# An antibody against a helical surface of a wheat protein

The surface we are looking at is mostly helical, with hydrophobic side chains running between glutamates and glutamines. It belongs to a Dicer dsRNA-binding fold domain-containing protein from durum wheat, and an antibody Fv covers it. All structures and all shifts in binding here come from computation, with no measurement to confirm them.

Target: MTEVTNSSCFGDGDQSITNRKKLREALLRQCKELDLICHGAHWILPRYTVLPSVSDGMYHASVRLRCLDFDMSLTGGLRPTPYEAKCSAAANMILELHKKAEEQEE

Starting design: VH: EVQLVQSGPEVKKPGASIKVSCRASGYTFTNYKMTWVRQAPGQGLEWMGWILMGFGKTNSAQKFQGRVTMTTDTSTSTAYMEVRSLRSDDTAVYYCARPPGPIYPNDLFEYWGQGTLVTVSS VL: DIVMTQSPLSLPVTLGQPASISCRSSRGLLNKKGNTYLNWFQQRPGQSPRRLIHNVSNRDSGVPDRFSGSGSRTDFTLKISRVEAEDVGVYYCMQRRRGRWTFGQGTKVEIK

Backbone model:
Amino acid sequence: MTEVTNSSCFGDGDQSITNRKKLREALLRQCKELDLICHGAHWILPRYTVLPSVSDGMYHASVRLRCLDFDMSLTGGLRPTPYEAKCSAAANMILELHKKAEEQEE
Amino acid sequence: EVQLVQSGPEVKKPGASIKVSCRASGYTFTNYKMTWVRQAPGQGLEWMGWILMGFGKTNSAQKFQGRVTMTTDTSTSTAYMEVRSLRSDDTAVYYCARPPGPIYPNDLFEYWGQGTLVTVSS
Amino acid sequence: DIVMTQSPLSLPVTLGQPASISCRSSRGLLNKKGNTYLNWFQQRPGQSPRRLIHNVSNRDSGVPDRFSGSGSRTDFTLKISRVEAEDVGVYYCMQRRRGRWTFGQGTKVEIK
């Protein structure tokens, strides 16, 4: 017999739980990555504001990035924890930095 | 250490599709482009396109628009490149490459996968 | 898209002698910020491509100093000051303006 059938939710969910953990870890790295980008560019580190959403215990954050050439604030998505909300905002700022870099290559 | 490991060689018939994978490790892959380049036997290098990994933004050569789809799976740090409606002249080695990220001022390195031979024959 | 034209396409060389490869673009490669996005790649037999030089003249880490790049606008040159046996392979110029890559046809370097 070449096939094993799982009889429990936990057996089938191990890969799914591992994938969700990897996605969360990838998001959480975005806060650290934005700090590294600012440090390497000799910019002031990002400043965050985190607020609870009025609904069901979620959070959203904004991040402000200020340097000689620009001063920008962006908001991330709703996330279950304040730190994930910060990193969602960091991810949006990183995407914006990619857009600015592409404009400069033109 | 940065590594790009591609899926193994494949043989396909004309009209089929091929999906080549490129698994990234050793860096924060979501903040870099993954670039796809192919090389037909005995021929030069041909750029196919890139995907900005964690954000899904793409750009592709006009020759491949409509036939090529580039995607990612963030949970497995893997880029995919699919060519549909294969023809015999799609026989090539397909490479993934990670150019330096322009938002990282100290990262000047470029990395290449080992290549994936795709043979299209009847 | 920008067309990249290399010459020669085949370059037999004697060990220890210099080699020179030319690359011409169909349009100027200088952008508004003063950068020229012209790269050189080496592909040894049976291997993946390797970038040697970026932005005209900057050697990548681990590239021997016998390799040098020069040029401006539309005309670019890769030089190998003293060819070694390990330098056998195909060399490509590549431009990447507006995020779109195009390669030259390649120059096959071999020892005669």

Numbering runs sequentially along each chain. Antibody residues are marked VH or VL, and unmarked residues are the target's. Each round modifies the best design so far and is compared with it.

## The CDR3 loops and their neighbours

We begin with VH T28→A and VH I103→M. The threonine hydrogen-bonds to E33 and rests against it, while the isoleucine nestles among I37, L97 and H98. The pair is predicted to impair binding severely, and no reliable pose emerges. Flexible methionine may fit worse than branched isoleucine, but this round cannot separate the substitutions.

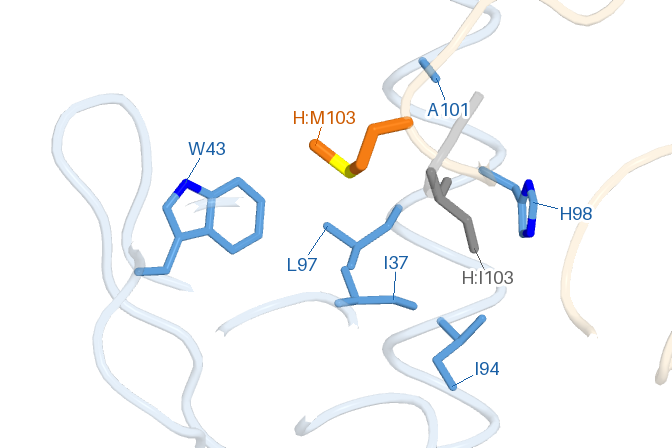
VH I103→M near target I37, L97 and H98, with the old side chain gray, the new one orange and target residues blue. Each close-up shows one of several predicted models, with close polar atoms joined by dashes; the text goes by what most predictions agree on, which may be fewer bonds.

Round 2 combines VH Y104→A with VL R97→N. The tyrosine lies against E33 and I37 and hydrogen-bonds to E33; the arginine only grazes E106. The prediction is impaired binding, with the placement uncertain. Losing both ring and hydroxyl seems the likelier cause.

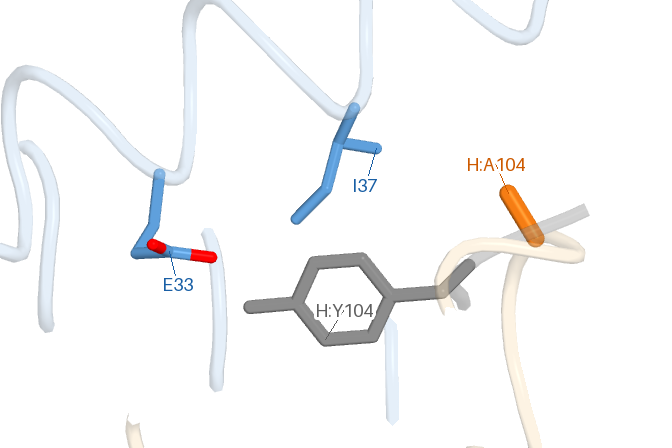
VH Y104→A by target E33 and I37, overlaid on the earlier pose.

Next come VL Y37→L, where the ring leans on E105, and VL R97→T, at the arginine skimming E106. These are predicted to impair binding. Leucine still meets E105, and threonine just brushes it. Shedding a polar ring and a positive charge may be unfavorable beside this acidic tail.

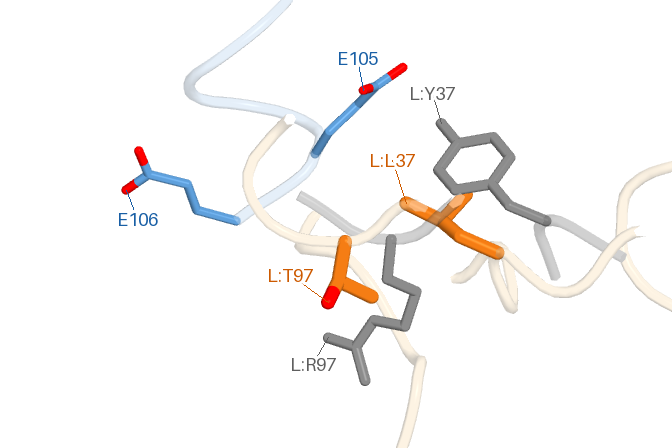
VL Y37→L and VL R97→T beside target E105 and E106.

## CDR-H1, CDR-H2 and the helices beneath

Round 4 brings VH L52→S and VH F55→I. The leucine touches H98, and the phenylalanine covers A91, I94 and L95. Predicted binding is essentially unchanged, so we keep the starting design. The antibody does move: serine makes no lasting contact, isoleucine meets H98 and E102, and VH N31 trades its hydrogen bond to Q30 for one to E33. The new contacts may offset the lost ones.

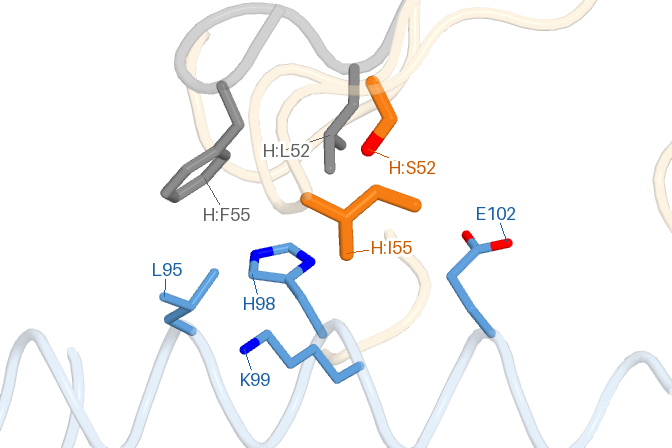
VH F55→I and VH L52→S near target L95, H98 and E102, with the old binder overlaid on the new pose.

Round 5 pairs VH T28→A, at the threonine bonded to E33, with VH E110→D, which has no stable hold on the target. Together they are predicted to improve binding, and both carry forward. Alanine sits against R29 and E33, while aspartate stays clear and the salt bridge from VH K33 to E102 disappears. A snug methyl group may suffice here, or aspartate may help indirectly. In hindsight, methionine becomes the stronger suspect in round 1.

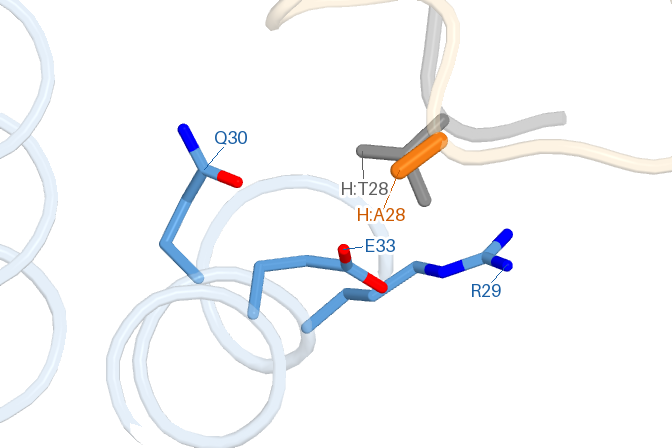
VH T28→A beside target R29, Q30 and E33.

Now consider VH N31→T with VH L52→I. The asparagine hydrogen-bonds to Q30, touches I94 and makes a backbone hydrogen bond with H98, the residue against which the leucine rests. Binding is predicted to be greatly impaired, and the complex cannot be placed reliably. Both replacements branch close to the backbone, which could crowd this area.

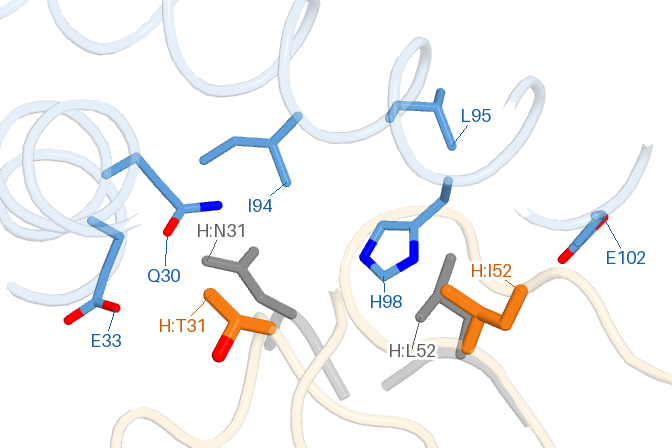
VH N31→T and VH L52→I near target Q30, I94 and H98, overlaid on the earlier pose.

Round 7 makes VH A28→T, at the alanine against R29 and E33, and VL R98→K, at an arginine lying along E106. The model predicts strongly impaired binding and offers no dependable pose. The starting design accommodated threonine, so the loss of arginine's broad charged group may share the blame.

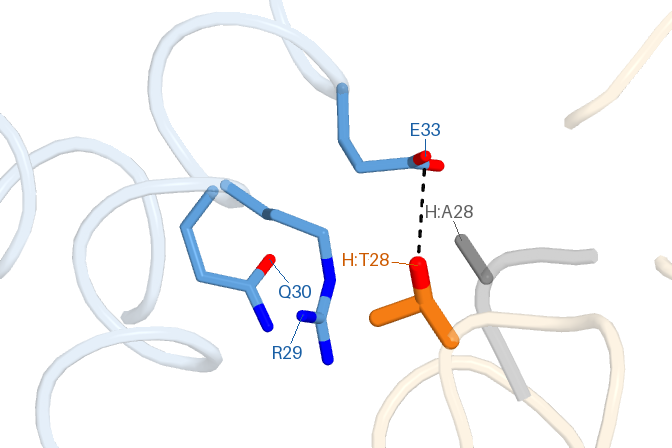
VH A28→T next to target R29, Q30 and E33.

In round 8 we have VH N31→Y, at the asparagine linking Q30, I94 and H98, and VH P105→G, at the proline resting on G40 and A41. This is predicted to impair binding sharply, leaving the pose unresolved. Tyrosine may be too large for the asparagine's place, and glycine could loosen CDR-H3.

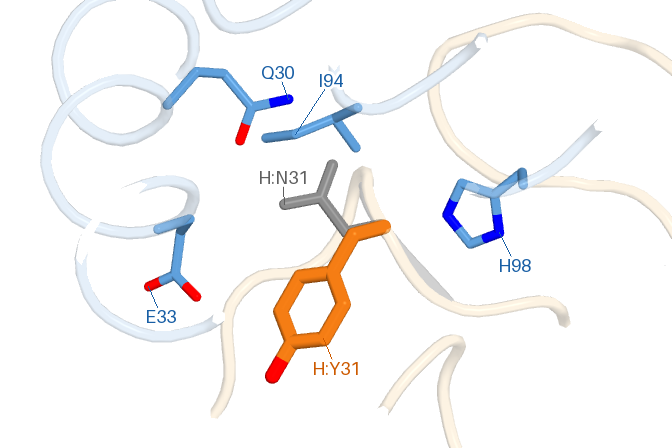
VH N31→Y among target Q30, I94 and H98, overlaid on the earlier pose.

## Around the heavy chain's aromatic rings

Round 9 takes VH P102→T, where proline contacts A101, with VH Y104→F, where tyrosine meets I37 and bonds to E33. Predicted binding is badly impaired, with no trustworthy pose. Phenylalanine, like alanine earlier, cannot supply that hydrogen bond, though losing proline's rigidity could also matter.

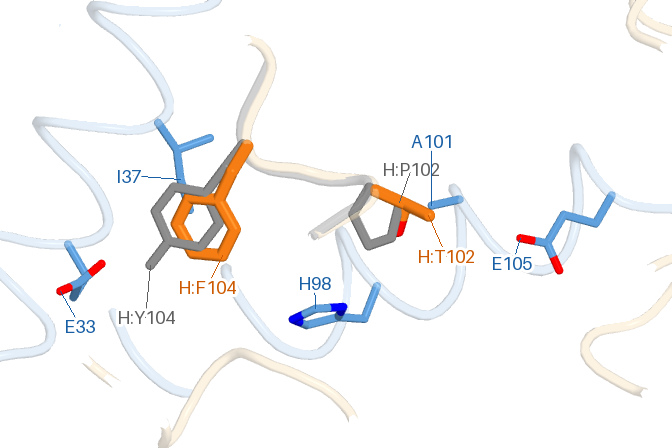
VH Y104→F and VH P102→T near target E33, I37 and A101.

Then we try VH T30→Y and VH F55→M. Both original residues touch F10, and the phenylalanine also reaches I94 and L95. The combination is predicted to impair binding substantially, and no clear arrangement results. Perhaps tyrosine crowds the site, or methionine covers the hydrophobic patch less well.

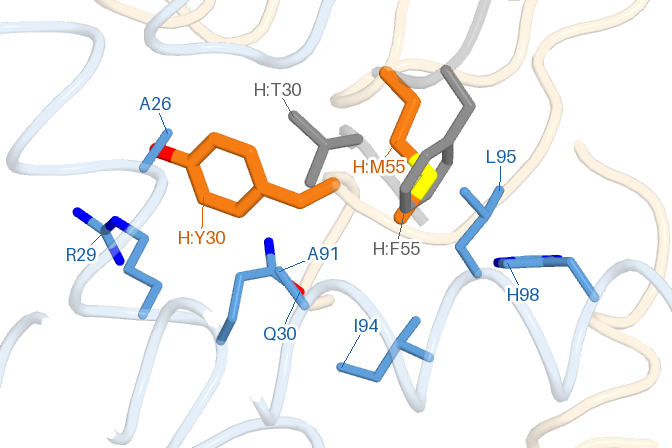
VH F55→M and VH T30→Y near target Q30, I94 and L95.

Round 11 introduces VH G54→H, at a glycine just brushing C9 and F10, and VH F55→Y, at the ring on F10, I94 and L95. The predicted impairment of binding is large, and the pose is in doubt. Histidine may lack room, or the added hydroxyl may sit poorly among nonpolar neighbours.

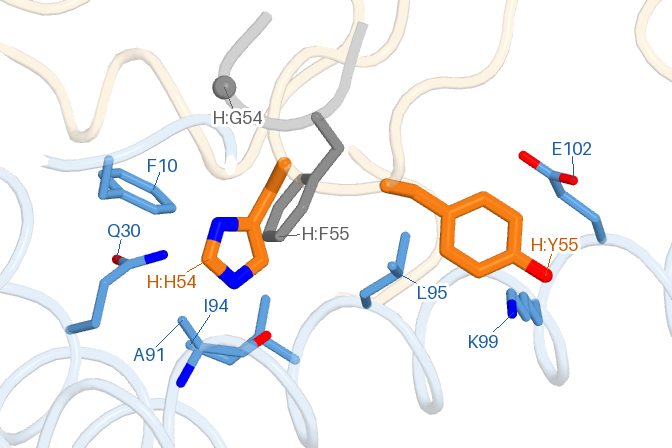
VH F55→Y and VH G54→H by target F10, I94 and L95, overlaid on the earlier pose.

Round 12 tests VH T30→S and VH N106→S. The threonine contacts F10, and the asparagine scarcely reaches G40. The pair is predicted to leave binding about where it was, and we do not keep it. Neither serine holds on to the target, suggesting that those original contacts contribute little.

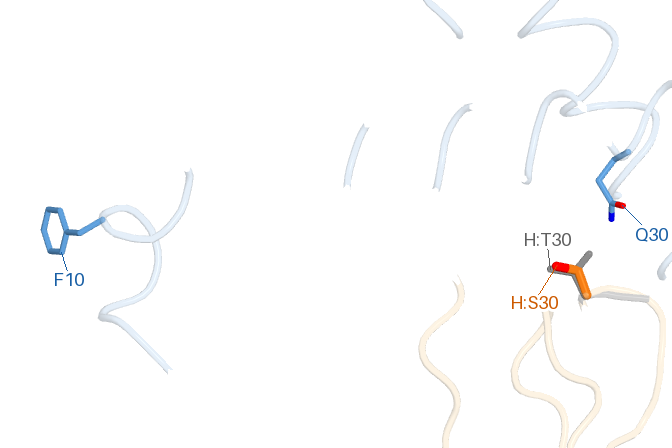
VH T30→S near target F10 and Q30.

## The acidic tail and the heavy-chain loops

Round 13 joins VH F109→K, at a position with no persistent contact, to VL Y37→R, at the ring against E105. This is predicted to improve binding, and both substitutions stay. Arginine forms a salt bridge with E105 as VL R96 gives its own up. VL N31 gains a hydrogen bond to E105, and VL K32 bonds to Q104 backbone to backbone. Charge pairing is a plausible explanation, although the lysine, still off the target, may contribute.

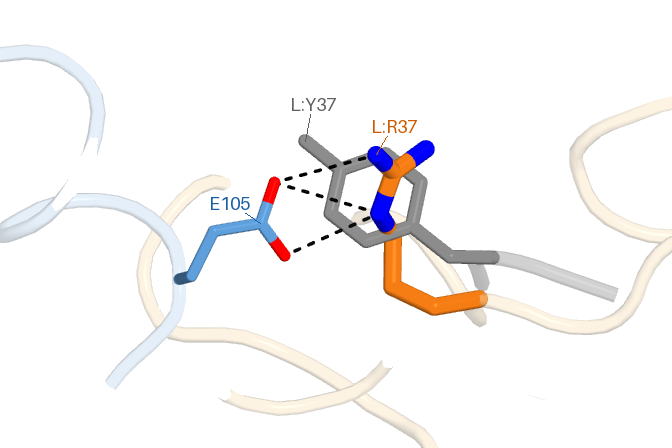
VL Y37→R beside target E105.

With VH L52→N and VH I103→T, we replace the leucine on H98 and the isoleucine among I37, L97 and H98. Binding is predicted to be heavily impaired. The antibody shifts, with asparagine bonding to E102 and threonine moving to A41 and W43, while VH Y104 loses its bond to E33. The smaller, polar threonine probably cannot anchor the loop as isoleucine does, though asparagine may also drive the shift.

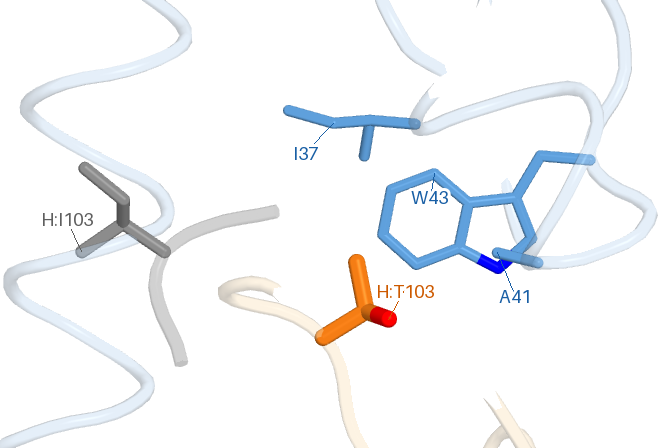
VH I103→T near target I37, A41 and W43, with the old binder overlaid on the new pose.

Round 15 makes VH G56→N and VH L108→D, neither position being in sustained contact with the target. The prediction is improved binding, so both carry forward. The new side chains also stay clear, while VH F55 gains contact with H98 and VH N31 leaves I94. These contacts offer no clear explanation.

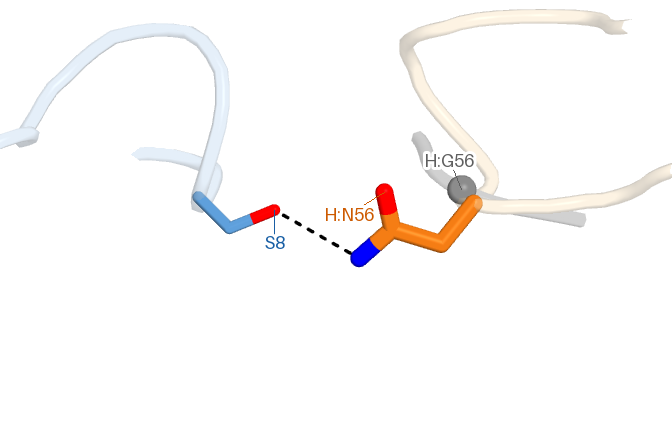
VH G56→N near target S8.

Round 16 couples VH N56→H, still off the target, with VH P105→A, at the proline on G40 and A41. They are predicted to impair binding by a wide margin. Histidine remains unengaged, alanine only skims those two residues, and VH A28 and VH Y104 lose their packing against R29 and E33, respectively. Proline may both fill this shallow spot and brace the loop.

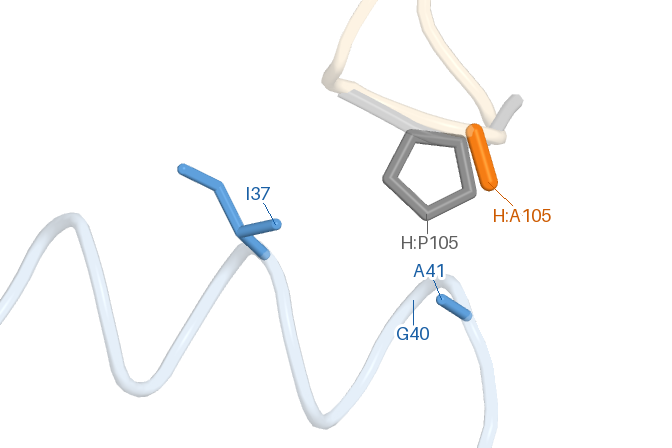
VH P105→A by target I37, G40 and A41.

Round 17 combines VH F55→R, where the ring now rests on L95 and H98, with VH P105→G, again opposite G40 and A41. A major impairment of binding is predicted, without a credible pose. Either a charge on the hydrophobic patch or a more flexible loop could account for it.

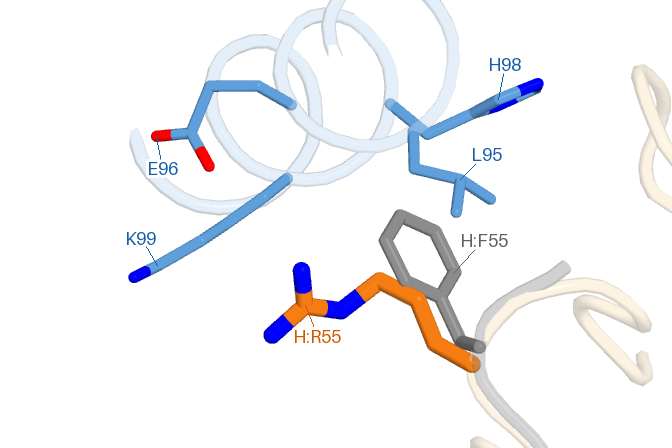
VH F55→R near target L95, H98 and K99.

## The whole interface

The best design overall comes from round 15 and is predicted to bind far better than the start. It carries VH T28→A, G56→N, L108→D, F109→K and E110→D, plus VL Y37→R. Its confidently modelled interface again includes the salt bridges from VH K33 to E102 and VL R96 to E105.

Final design: VH: EVQLVQSGPEVKKPGASIKVSCRASGYAFTNYKMTWVRQAPGQGLEWMGWILMGFNKTNSAQKFQGRVTMTTDTSTSTAYMEVRSLRSDDTAVYYCARPPGPIYPNDDKDYWGQGTLVTVSS VL: DIVMTQSPLSLPVTLGQPASISCRSSRGLLNKKGNTRLNWFQQRPGQSPRRLIHNVSNRDSGVPDRFSGSGSRTDFTLKISRVEAEDVGVYYCMQRRRGRWTFGQGTKVEIK

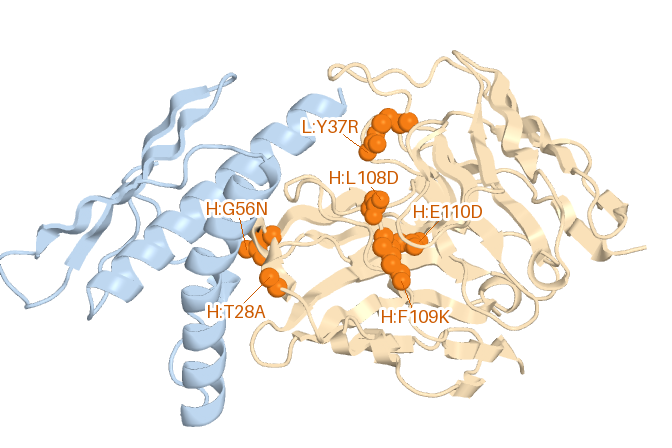
The final complex, with the target pale blue, the binder pale orange and side chains that differ from the start as orange spheres.

So what does this target want? Since substitutions came in pairs, each preference is an inference. The predictions favor a branched hydrophobe at VH 103 against I37, L97 and H98, tyrosine at VH 104 to bond with E33, and prolines at VH 102 and 105 against A101, G40 and A41. They favor alanine at VH 28 beside R29 and E33, and asparagine at VH 31 between Q30 and H98. Leucine at VH 52 and phenylalanine at VH 55 suit the patch around L95 and H98, although serine with isoleucine is tolerated in a shifted pose.

At the acidic end, the predictions favor positive side chains: VH K33 facing E102, and VL R37 and R96 facing E105. They argue against bulky rings at VH 30, 31 or 54, a hydroxyl or charge at VH 55, and stripping CDR-H3 of its prolines, isoleucine or tyrosine hydroxyl. Finally, every predicted gain includes a CDR-H3 substitution away from the target, so the residues behind the contacts deserve attention too.